The target was a response regulator receiver domain-containing protein from Flavobacteriaceae: MSDKRKIKILFIDDDKATNFLNKHLAKGYGDIESIYLKHSGFEAMEFLENCCNNCENIPNLIFLDINMPAMNGWEFLEEFYNLDEKVVNQIKVIILSSSDDPGDIKRFESNDRLLDFIRKPLNAQTLGSVIQKI

The starting nanobody, numbered sequentially like the target, was: EVQLVESGGGVVQPGGSLRLSCAASGFAVGEVDMYWYRQAAGIERELIASIESDGRTEYVDSVKGRFTISRDNSENTMYLQMNSLRAEDTGLYYCAAMVPIGEGAWRKYWGQGTLVTVSS

Here is the predicted structure of the unmutated complex.
Amino acid sequence: MSDKRKIKILFIDDDKATNFLNKHLAKGYGDIESIYLKHSGFEAMEFLENCCNNCENIPNLIFLDINMPAMNGWEFLEEFYNLDEKVVNQIKVIILSSSDDPGDIKRFESNDRLLDFIRKPLNAQTLGSVIQKI
Amino acid sequence: EVQLVESGGGVVQPGGSLRLSCAASGFAVGEVDMYWYRQAAGIERELIASIESDGRTEYVDSVKGRFTISRDNSENTMYLQMNSLRAEDTGLYYCAAMVPIGEGAWRKYWGQGTLVTVSS
Repeated sequence: MSDKRKIKILFIDDDKATNFLNKHLAKGYGDIESIYLKHSGFEAMEFLENCCNNCENIPNLIFLDINMPAMNGWEFLEEFYNLDEKVVNQIKVIILSSSDDPGDIKRFESNDRLLDFIRKPLNAQTLGSVIQKI
Repeated sequence: EVQLVESGGGVVQPGGSLRLSCAASGFAVGEVDMYWYRQAAGIERELIASIESDGRTEYVDSVKGRFTISRDNSENTMYLQMNSLRAEDTGLYYCAAMVPIGEGAWRKYWGQGTLVTVSS
């Protein structure tokens, strides 16, 4: 009997329509065990801190929007990497961006902990490709 | 507590029909997206049919025209009507639901499966 990987996805994007679309793309995949949507870096950090404290519901895949008000994706990552290393090491992070800003691309390339940099909108082909890498 | 219990599987001749049921508790079947999956021996589970909370349905090509997904909100039960069954339809059939578990969070729940055997 082969083991089947269970994927717990967290989508972080201040645009509720984008989050809803991303959930819709993900919900049909058999490998997806749970889906979490957060609408700000602060909401996402609160969620992840709770996961760390309770050792429950830790996502293994995050799609992270860069351009968010109050706490952008890069600021979120700084706080994220300060979490318990046991939790952080379980999580693959993918950057979602609406543009190919050279500064953002350079920051992505300089961070060897990030899995990928993807231009929005996310589509089924791209999501499927990411799921295969995990 | 969320539970899904499949029933209605059995042995049937090629060309025959079966109706599978998925009785749900802990959520309302009309408020969530629900799915039927099938698993043949040695193969990964395959999504074969879905019904969204708004009533939209989708099917994979191999069952389209032969299988019909439906639900009865008053019985809190989802169904799969399977017609014109073929040997390749043999397998373990699971229902699944994407159930809200809090604000901005959903979890997929599975039934235990019901066996369908199509044999001559």

All structures and binding effects here were inferred by computation, not measured.

## Tyr35Thr

Tyr35, in the binder's CDR1, only grazed target Lys27 and Gly28. The threonine mutant was predicted to bind better and became the template, the design that further replacements were made on. Thr35 made no lasting target contact, so the contacts left the gain unexplained.

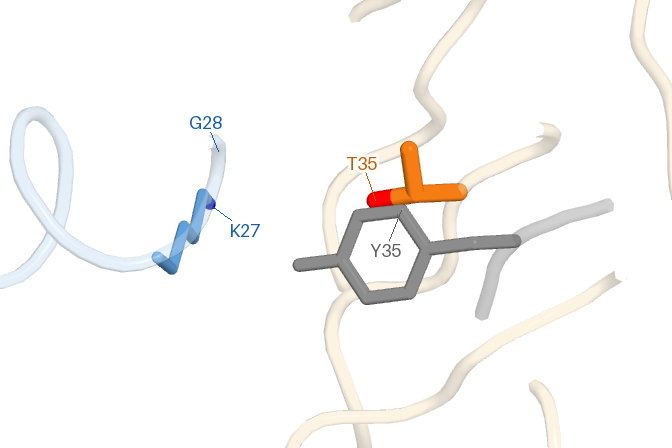
Tyr35Thr beside target Lys27 and Gly28, with the old side chain gray, the new one orange and target residues blue. Throughout, dashed lines are the polar contacts of just the one model drawn; a bond that most other predictions lack is treated as absent in the text.

## Asp33Tyr and Met98Val

Binder Asp33 formed salt bridges with target Lys23 and Lys27, while Met98 in CDR3 lay against target Lys27 and Ile35. This mutant was expected to be a far weaker binder, and no reliable complex emerged. Losing the charge pairing may have hurt, though the shorter valine could also have contributed.

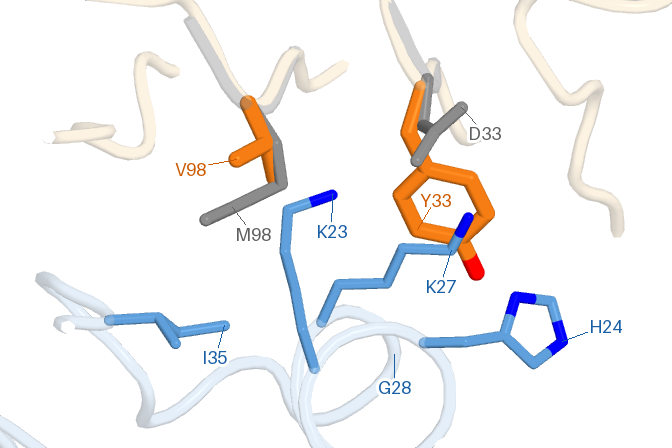
Asp33Tyr and Met98Val overlaid on the template's pose, near target Lys23, Lys27 and Ile35.

## Trp106Leu

In CDR3, Trp106 rested on target Lys23 and Leu37 and paired its backbone with target Ile35. Leucine was predicted to bind far worse, with no dependable placement. In this template, the smaller side chain perhaps left too much surface uncovered.

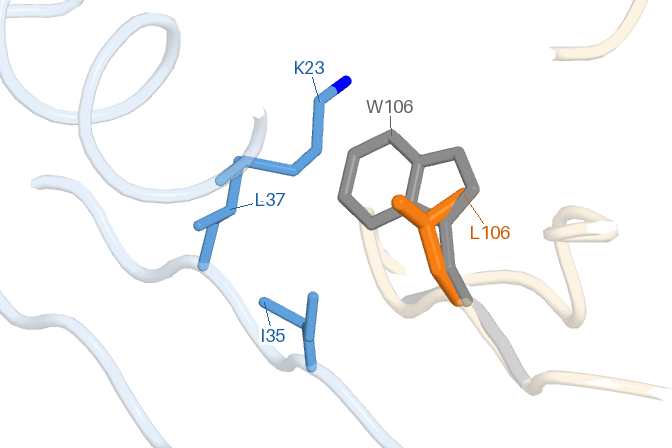
Trp106Leu with target Lys23, Ile35 and Leu37.

## Ala105Asp

The neighboring Ala105 sat against target Tyr36. With aspartate there, a much weaker binder was expected. No convincing pose remained, possibly because the loop, as then arranged, could not accommodate a carboxylate.

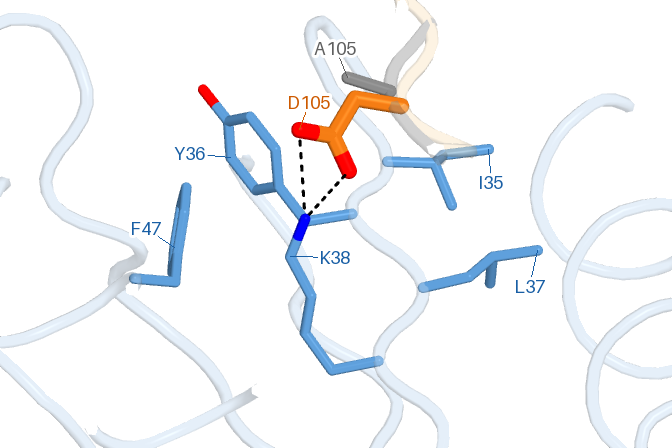
Ala105Asp near target Tyr36, Leu37 and Lys38.

## Glu58Asp and Met98Gly

Glu58 in CDR2 hydrogen-bonded to target His24, and binder Met98 covered target Lys27 and Ile35. Shortening both gave a mutant predicted to bind worse.

Neither new residue held a steady contact, the pose moved, and binder Asp33 lost its salt bridges. Binder Gly104 gained a backbone hydrogen bond to target Lys23, and Trp106 reached target Lys27 and Ile32, but apparently these did not compensate.

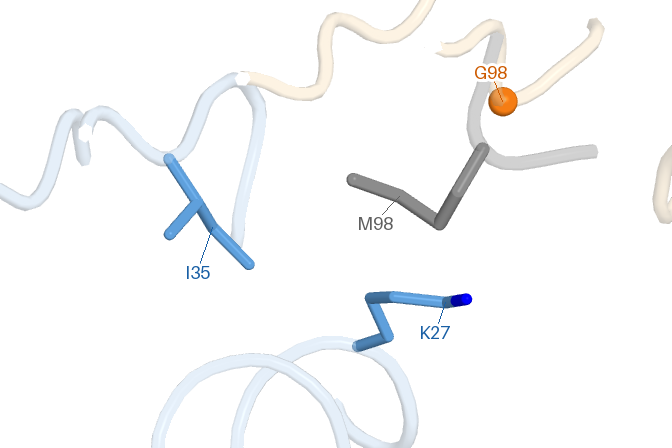
Met98Gly with target Lys27 and Ile35.

## Glu58Tyr, Met98Tyr and Trp106Val

These replacements changed the binder's partners for target His24 (Glu58), target Lys27 and Ile35 (Met98), and target Lys23 and Leu37 (Trp106). The combination was predicted to bind much worse. Without a trustworthy complex, the loss could not be traced to any one position.

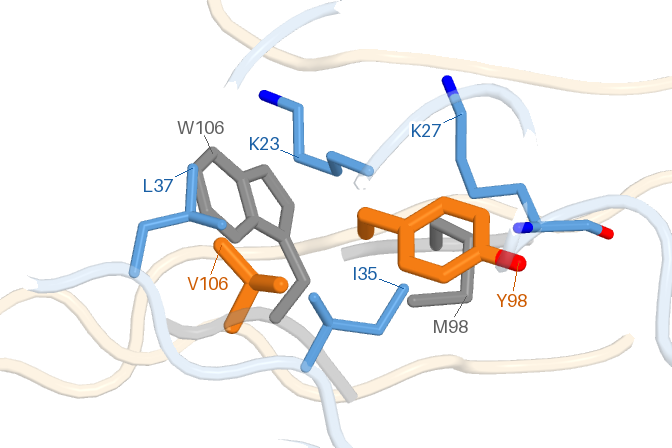
Met98Tyr and Trp106Val among target Lys23, Lys27, Ile35 and Leu37.

## Ala105Val

Valine enlarged the binder's Ala105, which touched target Tyr36, without adding charge. The result was expected to be a far weaker binder and had no settled pose. Since aspartate had also fared badly, room at this position may have been limited in this template.

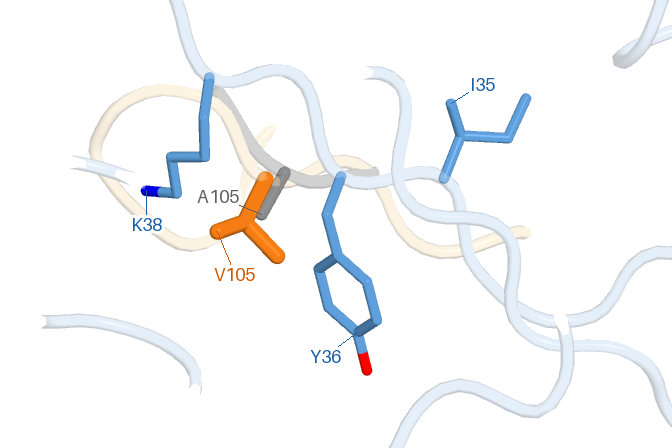
Ala105Val beside target Ile35, Tyr36 and Lys38.

## Glu52Asn and Trp106Gln

Glu52 in CDR2 hydrogen-bonded to target His24 and formed a salt bridge with target Lys27, while binder Trp106 leaned on target Lys23 and Leu37. With amides at both sites, the nanobody was predicted to bind far worse and could not be placed reliably. Lost charge, lost aromatic surface or both could have been responsible.

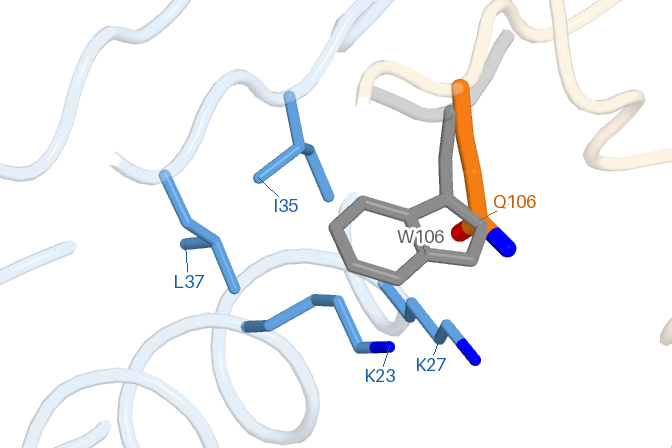
Trp106Gln near target Lys23, Lys27, Ile35 and Leu37.

## Lys108Thr

Lys108 in CDR3 hydrogen-bonded to the backbone of target Lys27 and Tyr29, and its own backbone paired with target Glu33. Threonine was expected to make a weaker binder.

Thr108 kept the backbone pairing and bonded to the backbone of target Ile32. Binder Tyr37 moved its hydrogen bond from target Gly28 to Lys27, binder Met98 reached target Lys23, and binder Asp33 stopped packing against target Lys27. Threonine may have offered too little reach or surface to replace the lysine.

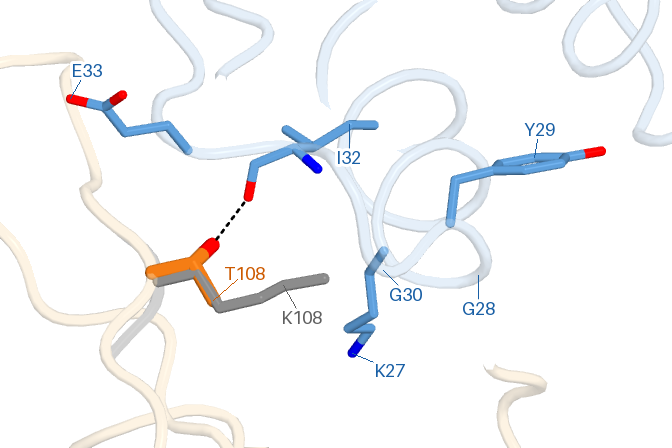
Lys108Thr with target Lys27, Tyr29, Ile32 and Glu33.

## Asp33Ser, Glu103Asp and Trp106Tyr

Binder Asp33 paired with target Lys23 and Lys27. In CDR3, Glu103 brushed target Lys38, and Trp106 covered target Lys23 and Leu37. The triple mutant was predicted to bind much worse, leaving no credible pose. Keeping an aromatic ring at 106 was not enough, perhaps because the charge at 33 had gone.

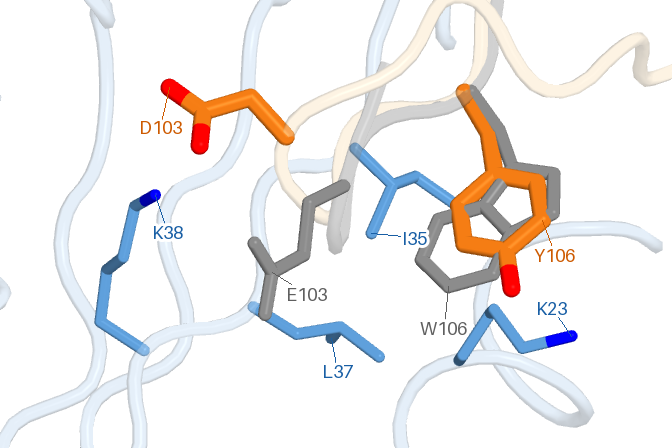
Glu103Asp and Trp106Tyr near target Lys23, Ile35, Leu37 and Lys38.

## Glu52Gly, Glu58His and Arg107Asn

Both CDR2 glutamates bonded to target His24, and Glu52 also paired with target Lys27. Arg107 in CDR3 only skimmed target Glu33 and Ser34. A far weaker binder was expected from this set, and its placement was uncertain. Removing acids that faced the target's basic helix was a plausible cause.

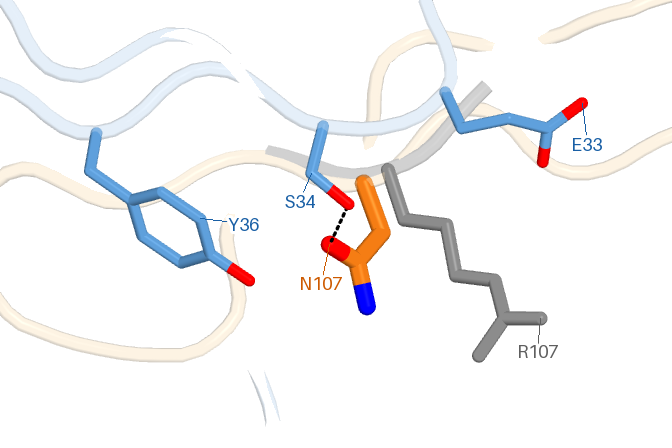
Arg107Asn beside target Glu33, Ser34 and Tyr36.

## Arg107Glu and Lys108Trp

Binder Arg107 lightly touched target Glu33 and Ser34, while Lys108 bonded to the target backbone at Lys27, Tyr29 and Glu33. This mutant was predicted to bind far worse, with no well-defined complex. Repulsion from target Glu33 or crowding by the tryptophan might explain it.

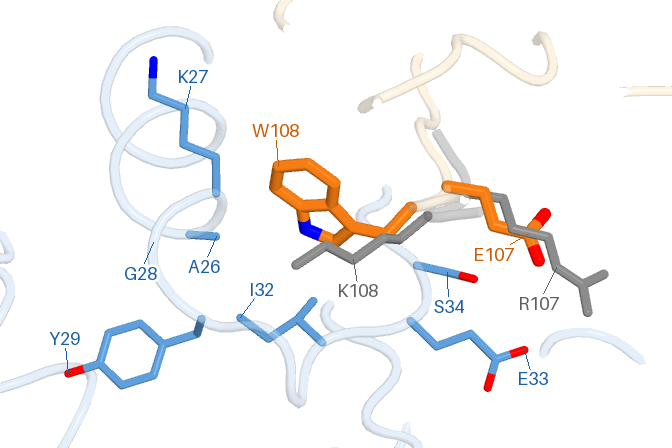
Arg107Glu and Lys108Trp with target Lys27, Tyr29, Glu33 and Ser34.

## Met98Tyr, Ala105Asp and Trp106Leu

Within CDR3, Met98 contacted target Lys27 and Ile35, Ala105 met target Tyr36, and Trp106 lay on target Lys23 and Leu37. Together, the replacements were predicted to bind better, and this mutant became the template.

In a shifted pose, binder Tyr98 packed against target Lys27, Ile32 and Ile35 and hydrogen-bonded to the Ile32 backbone. Binder Asp105 stayed on target Tyr36, adding a hydrogen bond to the target's Leu37 backbone and a salt bridge with its Lys38. Binder Leu106 nestled against target Lys23, Lys27 and Ile35, retaining the backbone pairing. Elsewhere, binder Asp33 lost its bridge to target Lys23, and binder Tyr37 and Lys108 now bonded to the backbone of target Gly30.

Ala105Asp and Trp106Leu had each been very damaging alone, so their effects depended on their neighbors. Possibly the larger residue at 98 and the smaller one at 106 reseated the loop where the aspartate could find partners.

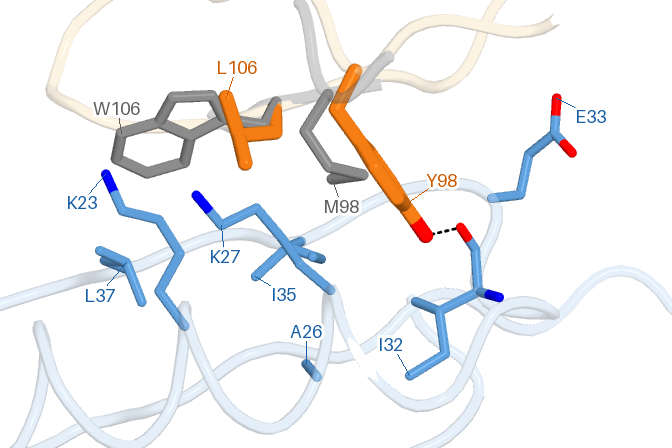
Met98Tyr and Trp106Leu among target Lys23, Lys27, Ile32 and Ile35.

## Thr35Tyr and Lys108Leu

Binder Thr35 had no stable contact, while Lys108 bonded to the backbone of target Gly30 and lay along target Glu33. The double mutant was expected to be a stronger binder and took over as the template.

Leu108 packed against target Asp31, Ile32 and Glu33, preserving the backbone pairing with Glu33, while the restored Tyr35 merely grazed target Lys27. In the binder's framework, Tyr37 switched its hydrogen bond to the backbone of target Asp31, and Trp110 settled against that residue. Broader packing on this target loop probably helped, although neither replacement was tested alone in this template.

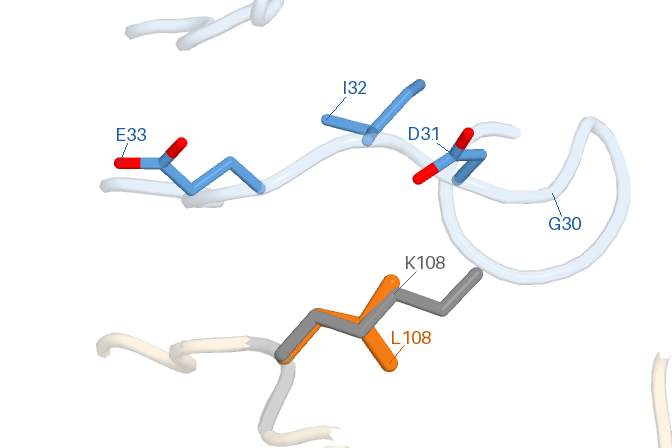
Lys108Leu with target Gly30, Asp31, Ile32 and Glu33.

## Asp33Thr, Tyr98Glu and Ile101His

Binder Asp33 paired with target Lys27. In CDR3, Tyr98 covered target Lys27, Ile32 and Ile35, and Ile101 scarcely reached target Tyr36. The mutant was predicted to bind far worse, so the template stayed. No reliable pose was found, plausibly because a salt bridge was removed as a charge arrived at a largely nonpolar patch.

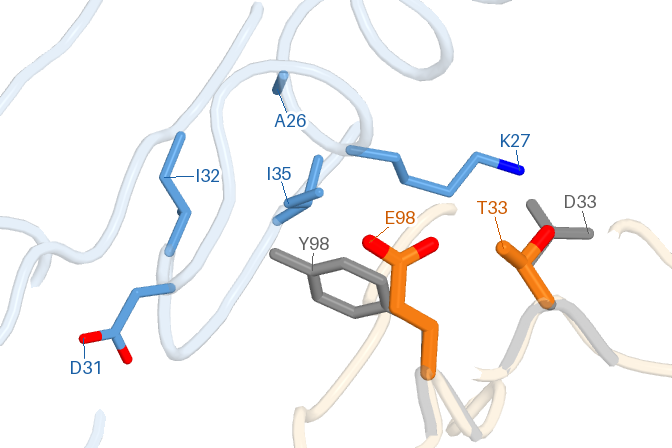
Asp33Thr and Tyr98Glu overlaid on the template's pose, near target Lys27, Ile32 and Ile35.

## The resulting design

The best design carried Met98Tyr, Ala105Asp, Trp106Leu and Lys108Leu, with Tyr35 restored. It was predicted to bind far better than the start, with moderate confidence in the modelled interface.

Its sequence was: EVQLVESGGGVVQPGGSLRLSCAASGFAVGEVDMYWYRQAAGIERELIASIESDGRTEYVDSVKGRFTISRDNSENTMYLQMNSLRAEDTGLYYCAAYVPIGEGDLRLYWGQGTLVTVSS

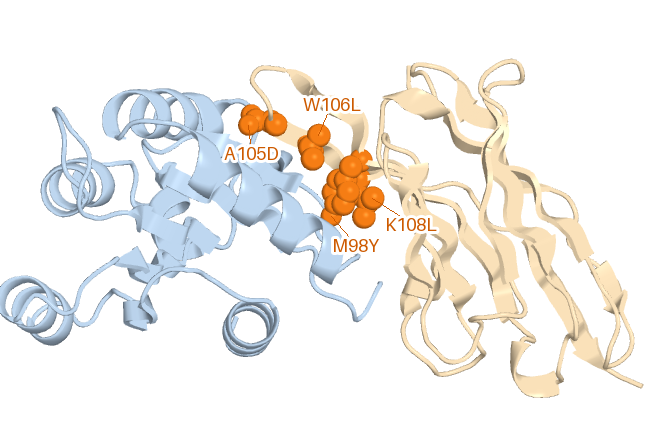
The final complex, with the target pale blue, the binder pale orange and side chains that differ from the start as orange spheres.

The predictions favored a CDR3 whose backbone paired with target Ile35 and Glu33 through positions 106 and 108. Leucines at both and tyrosine at 98 supplied the packing, while aspartates at binder positions 33 and 105 met target Lys27 and Lys38. Framework Tyr37 and Trp110 supported the contact at target Asp31.

Binder Tyr98, Asp105 and Leu106 were favored as a set, whereas lone replacements at 105 or 106 were strongly disfavored. The predictions also argued against threonine at 108 and, on the evidence of combined replacements only, against removing the binder's acids at 33, 52 and 58.